The target was the universal stress protein.

Target sequence: MFKSILVPIDLVDTALAQPAIATAAKLADSYDGKVRLLHVLAITPVMLAEYVPADFDDQQRQSAEAALAEIARTSGISAQRLSSSVRQGGIYHEILEEVAAVGADLIVMSSHRPAMRSYFLGSNAGHVVRYAPCSVLVVRDCT

Starting minibinder sequence: NPNSPAGKRRMDALELRYNRLNGRYLMAEYRKDPAEDGGDADAAEAEMQRLLEEYKEVFALMHQ

A model of the two together, with the target as the first chain:
């Protein structure tokens, strides 16, 4: 049980992801499981393509990979249990694709009801819970 | 020099603005769908048009 744990991370506000990371760390230790950190890069609206700098997609991916590596380094999860990935696409769609790719048996995500920017994560959490082929644990901020 | 410490901090700040715009754009897109709870198609469309102009500003600054 809980041998492959997926933790989607919103890199815009990494403090909001810490409860989910901490929970995944405890579960992975208890069940001798692995943790995959995932960030999903949004697709730039097509009408903006002519404004996008030439190397922008590569820069975004490299920045996301570096940020995930720093989160992994400070997570408290041993390197042998931990991996990370960056995908690009629709947020909930790419989360569900990553479940299939790593054979995740649990998704651990934060649920937070903050200012307008965080509406985005809340709606994606609802879609993930509805359509995930595995267990979903939604971690709430209790303090 | 974009590769200087100051240039890298500037680009990091612009990337953060871009990523925050992504969140706002997706929320507006969600609210445009009349089948979604709390939707208001006209207000959501107006917000999406404003956000497109903010994206253009961020990309213009990235070219500097």
């Amino acid at each position: 049980m809980f041998k492959s744990i997926l933790v989607p991370i919103d890199l815009v506000d990494t403090a909001l992801a810490q409860p989910a990371i901490a929970t995944a760390a405890k579960l992975a230790d208890s069940y001798d499981g692995k943790v995959r950190l995932l960030h999903v890069l949004a697709i730039t609206p097509v009408m903006l393509a002519e404004y996008v700098p030439a190397d922008f997609d590569d820069q975004q991916r490299q920045s996301a990979e570096a940020a995930l590596a720093e989160i992994a380094r400070t997570s408290g999860i041993s390197a042998q249990r931990l991996s990370s990935s960056v995908r690009q696409g629709g947020i909930y769609h790419e989360i569900l694709e990553e479940v299939a790719a790593v054979g995740a048996d649990l998704i651990v995500m934060s649920s937070h009801r903050p200012a307008m920017r965080s509406y985005f994560l809340g709606s994606n959490a609802g879609h993930v819970v509805r359509y995930a082929p595995c267990s979903v644990l939604v971690v709430r901020d209790c303090t | 020099n974009p590769n200087s410490p100051a240039g890298k901090r500037r680009m990091d700040a612009l990337e953060l603005r871009y990523n925050r715009l992504n969140g706002r754009y997706l929320m507006a897109e969600y609210r445009k769908d009349p089948a979604e709870d709390g939707g208001d198609a006209d207000a959501a469309e107006a917000e999406m048009q404003r956000l497109l102009e903010e994206y253009k500003e961020v990309f213009a600054l990235m070219h500097q």

All structures and binding effects described here were computed, and none were measured.

The first mutant, N19S, shortened a helix 1 asparagine that hydrogen-bonded to target Q60. Predicted affinity for the target after N19S was reduced, and the starting design remained the incumbent. The mutant could not be placed reliably, so it is only an inference that serine was too short to reach the target.

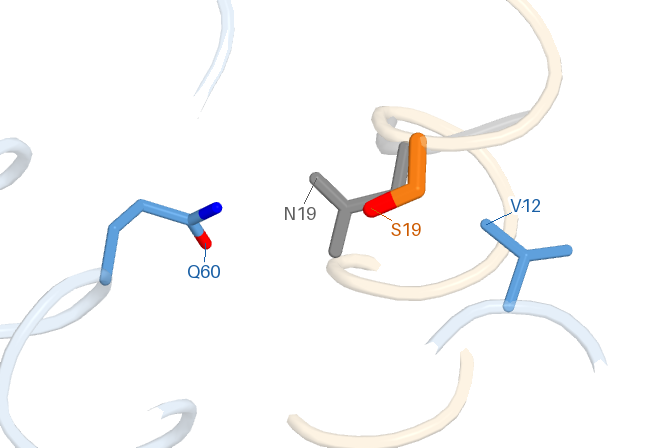
N19S is shown with the old side chain in gray, the new one in orange, and target V12 and Q60 in blue. Here and below, any dashes link polar atoms that lie close in one sampled model; the description keeps to bonds found in a majority of the models.

E15I replaced a helix 1 glutamate that hydrogen-bonded to target S63. The predicted effect was favorable for binding, and this mutant became the incumbent. Isoleucine lay against target Q59 and S63 while binder D12 took over the hydrogen bond, which apparently outweighed binder Y18 and N19 losing their contacts with target Q60.

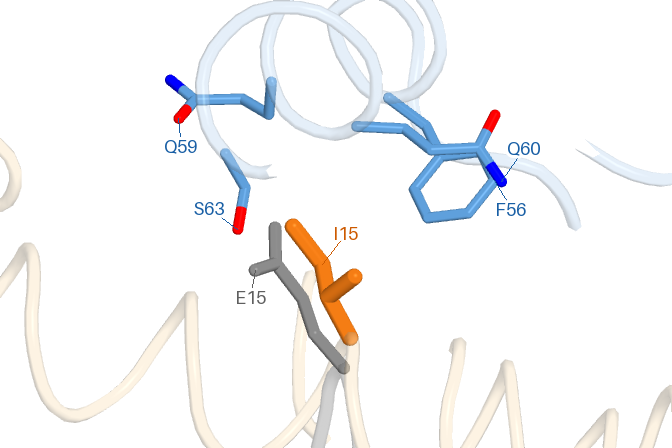
E15I is shown with target F56, Q59, Q60 and S63.

M11E put a charge on helix 1 where methionine rested against target Q59. Where M11E was made, modelled affinity slipped. Glutamate kept that contact, so the contacts did not explain the loss.

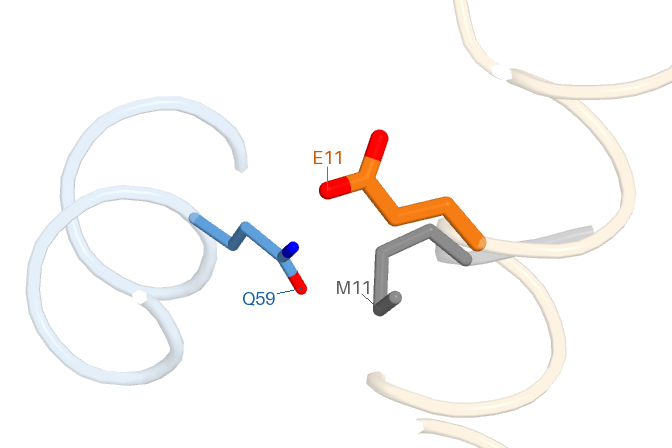
M11E is shown beside target Q59.

K56W exchanged a helix 2 lysine that lay along target L48 and Y51. Computed affinity after K56W was greatly reduced. Tryptophan kept only Y51, and binder F59 lost target P53, although binder I15 gained target Q60. The rigid ring probably fitted poorly where a flexible chain had lain.

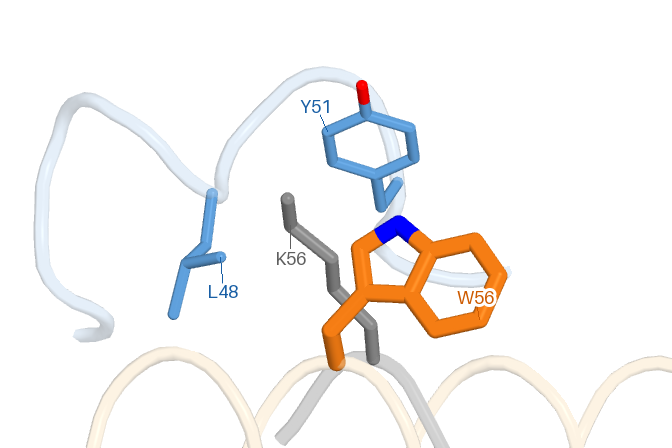
K56W is shown with target L48 and Y51.

Y25G removed a helix 1 ring that sat against target P45. The predicted effect was strongly unfavorable for binding. No dependable model of the complex emerged, but glycine presumably gave up the ring's packing on proline and may also have loosened the helix.

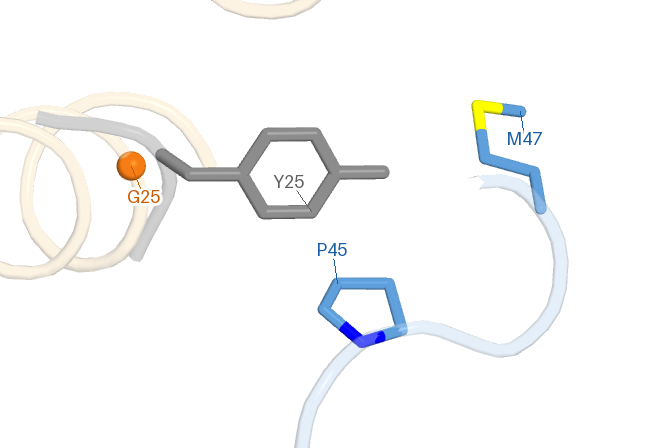
Y25G is shown with target P45 and M47.

N22H/Y30F/F59E changed both helices. In helix 1, N22 had touched target A42 and Y30 target S123, while F59 in helix 2 had nestled among target T44, L48, Y51, V52, P53 and F56. Where these mutations were made, expected affinity fell steeply. The binding geometry was uncertain. A charge in that largely nonpolar patch was a plausible cause, though no mutation was isolated.

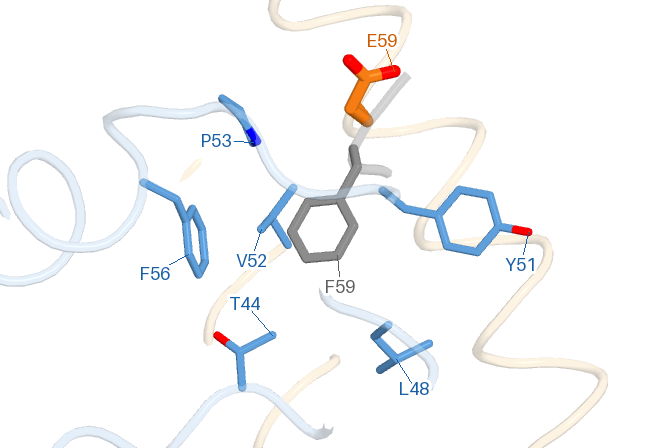
F59E, from N22H/Y30F/F59E, is shown with target T44, L48, Y51, V52, P53 and F56.

F59A cut the phenylalanine in that same patch back to a methyl group. Predicted affinity after F59A was reduced. Alanine reached only target Y51 and V52, probably leaving the patch underfilled. Contacts also shifted elsewhere, with binder L26 gaining target Y119 and binder K56 losing target L48.

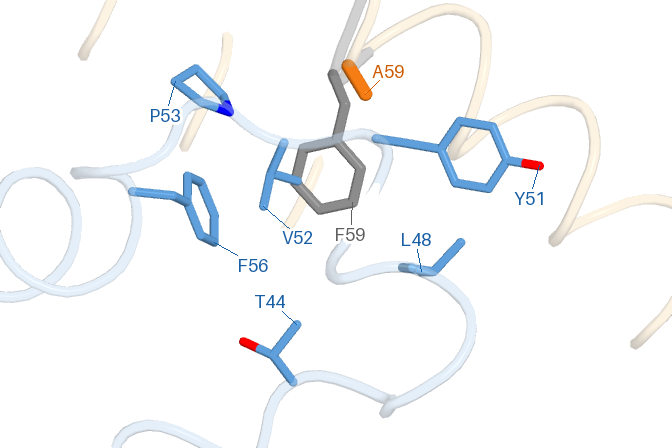
F59A is shown with target T44, L48, Y51, V52, P53 and F56.

H63K replaced a histidine near the end of helix 2 that hydrogen-bonded to the backbone of target Y51 and touched target P53. The computed effect was favorable for binding, and H63K joined E15I in the incumbent. Lysine kept both contacts. On helix 1, Y18 gained packing against target A42 and a hydrogen bond to the target's T44 backbone, and binder N22 bonded to the target's I43 backbone. The benefit may have come from better seating of the whole binder.

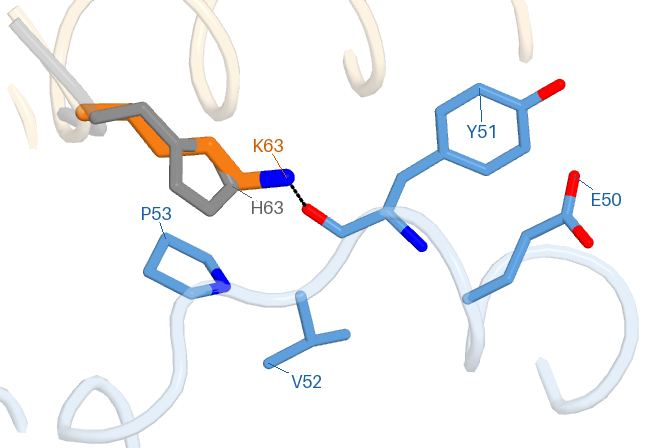
H63K is shown with target E50, Y51, V52 and P53.

N22I put a branched, nonpolar side chain where asparagine touched target A42 and bonded to the backbone of target I43. Where N22I was made, predicted affinity dropped sharply. Isoleucine still touched A42 but could not form the hydrogen bond, and binder Y18 lost its newly gained contacts. Its branched bulk may have held this target loop away from the helix.

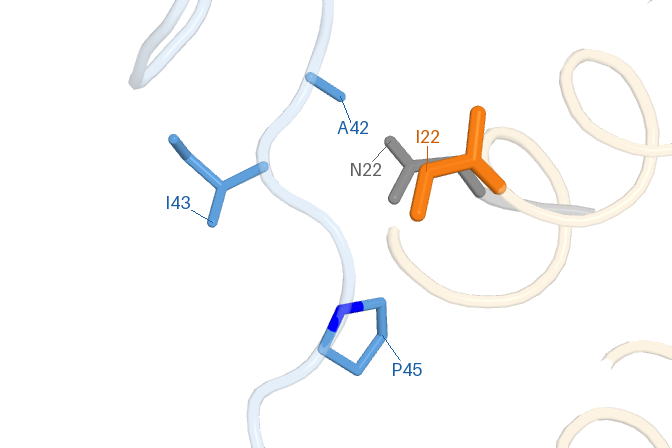
N22I is shown with target A42, I43 and P45.

F59S swapped in a small polar residue for the binder ring that now contacted target T44, Y51, V52, P53 and F56. Modelled affinity after F59S was greatly reduced. The complex could not be modelled with confidence, but serine presumably offered neither the size nor the nonpolar surface to cover the patch.

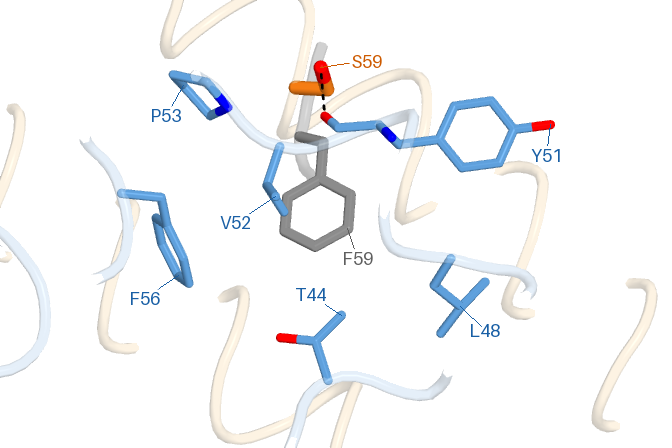
F59S is shown with target T44, L48, Y51, V52, P53 and F56.

N19W enlarged a binder asparagine that by now only grazed target V12, A42 and Q60. The predicted effect was roughly neutral for binding, and the incumbent stayed. Tryptophan reached target L11, L41, S63 and A64 and hydrogen-bonded to Q60. However, binder Y18 and N22 lost their bonds to the target backbone, so gains and losses may have cancelled.

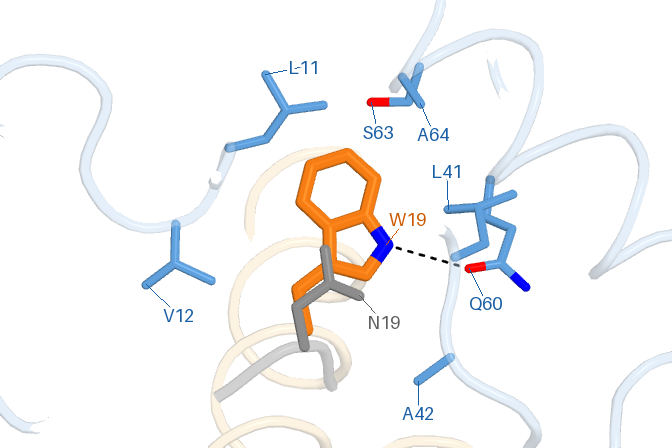
N19W is shown with target L11, V12, L41, A42, Q60, S63 and A64.

L16F replaced a helix 1 leucine that leaned on target V12. Where L16F was made, computed affinity slipped. Phenylalanine gained no new partner, while binder Y18 and N22 lost their packing against target A42, and Y18 its bond to the target's T44 backbone. The larger ring may have nudged the helix off that loop.

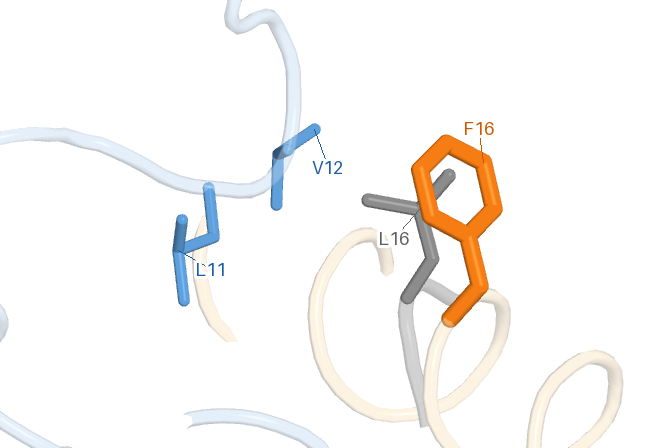
L16F is shown with target L11 and V12.

N22S/Y30E/P34K altered helix 1, where N22 contacted target A42 and the I43 backbone, and neither Y30 nor P34 now had a consistent partner on the target. Predicted affinity after these mutations was improved, and all three entered the incumbent. Binder S22 only brushed target A42 and I43, binder E30 skimmed target S123, and binder K34 made no lasting contact, but binder Y18 gained a hydrogen bond to the target's A42 backbone. A smaller residue at 22 may have let the loop settle, or removing proline may have helped the helix, but the contributions could not be separated.

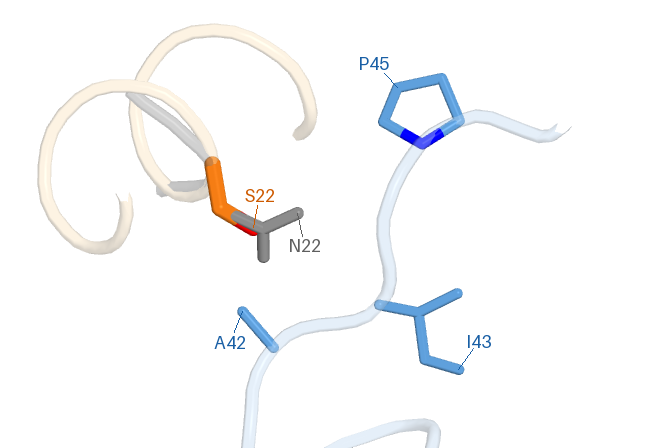
N22S, from N22S/Y30E/P34K, is shown with target A42, I43 and P45.

M11R/D12L/K63R changed the binder's methionine against target Q59, its aspartate bonded to target S63, and its lysine on target Y51 and P53. The modelled effect was strongly unfavorable for binding. Binder R11 added a salt bridge to target D55 and a hydrogen bond to target Q59, and R63 kept the lysine's contacts. Binder L12 lost the bond to S63, however, and binder L16 came away from target V12. These losses may have outweighed the new polar contacts.

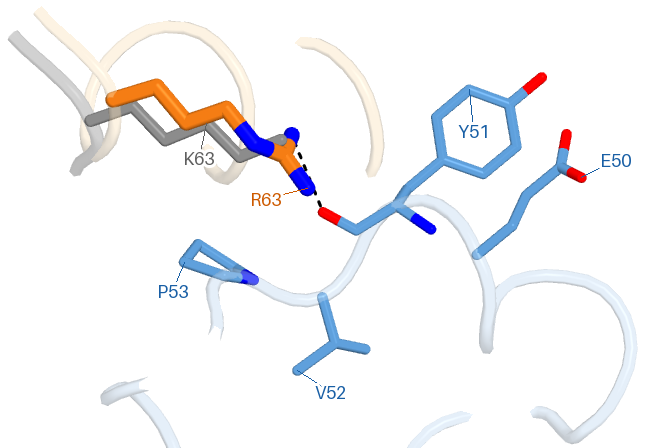
K63R, from M11R/D12L/K63R, is shown with target E50, Y51, V52 and P53.

K63R alone replaced the lysine that bonded to the target's Y51 backbone and touched its P53. Where K63R was made, predicted affinity was essentially preserved, and the incumbent kept lysine. Arginine made the same contacts, suggesting that the preceding loss arose from M11R, D12L or both.

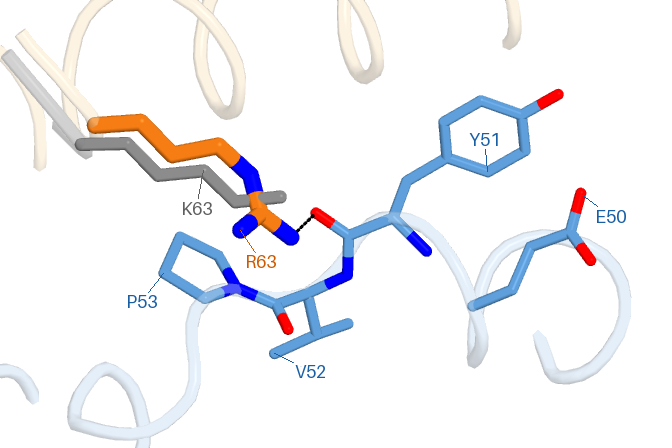
K63R is shown with target E50, Y51, V52 and P53.

F59M substituted a flexible nonpolar chain for the binder ring among target T44, Y51, V52, P53 and F56. Expected affinity after F59M was greatly reduced. Methionine touched target L48, Y51 and V52 but missed T44, P53 and F56, and binder Y18 lost its bonds to the target backbone. The patch seemed to need the ring's shape as well as its hydrophobicity.

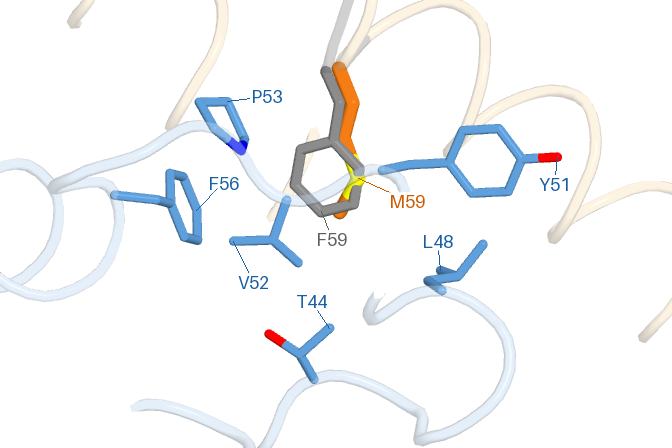
F59M is shown with target T44, L48, Y51, V52, P53 and F56.

Y18L replaced the helix 1 tyrosine that lay against target A42 and F56 and hydrogen-bonded to the target's T44 side chain and A42 and T44 backbone. The computed effect was about neutral for binding, and the incumbent stayed. Leucine kept only F56, and the binder shifted, bringing its D12 against target S63 and its I15 against target F56 and Q60, while its L16 and L52 lost contacts. The new packing may have compensated for the missing hydrogen bonds.

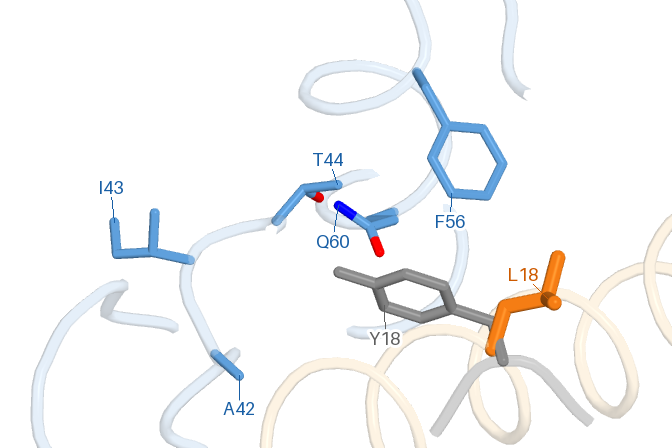
Y18L is shown with target A42, I43, T44, F56 and Q60.

The best design was the last incumbent, E15I/N22S/Y30E/P34K/H63K. It was predicted to bind far better than the start, and its interface was modelled with confidence.

Final sequence: NPNSPAGKRRMDALILRYNRLSGRYLMAEERKDKAEDGGDADAAEAEMQRLLEEYKEVFALMKQ

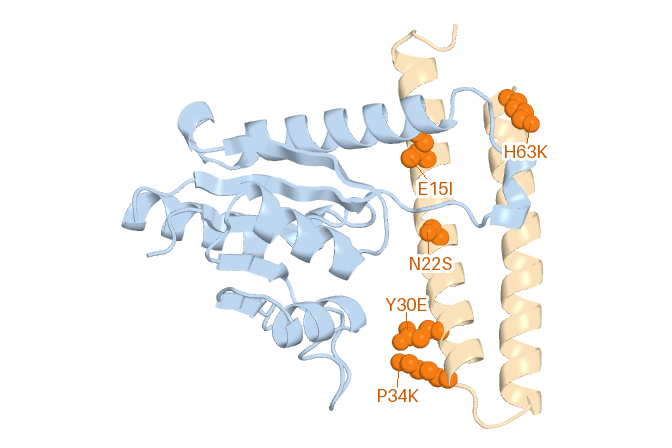
The final complex is shown with the target in pale blue, the binder in pale orange, and side chains that differ from the start as orange spheres.

Overall, the predictions favored a binder that covered the target's largely nonpolar stretch from T44 to F56. That meant phenylalanine at binder position 59, tyrosine at 25 against target P45, and a flexible lysine at 56 along target L48 and Y51. Binder L52, Y55 and M62 added to this surface but were never varied. At binder position 63, lysine or arginine suited the target's Y51 backbone.

Along helix 1, the predictions favored methionine at 11 and isoleucine at 15 against target Q59, with aspartate retained at 12 to bond to target S63 and leucine at 16 against target V12. Serine at binder position 22 was favored in company with Y30E and P34K. Binder positions 18 and 19 were more forgiving, accepting leucine and tryptophan respectively, though serine at 19 fared worse. The predictions argued against small or non-aromatic residues at binder position 59, glycine at 25, bulky rings at 16 or 56, isoleucine at 22, glutamate at 11, and probably the M11R/D12L pair.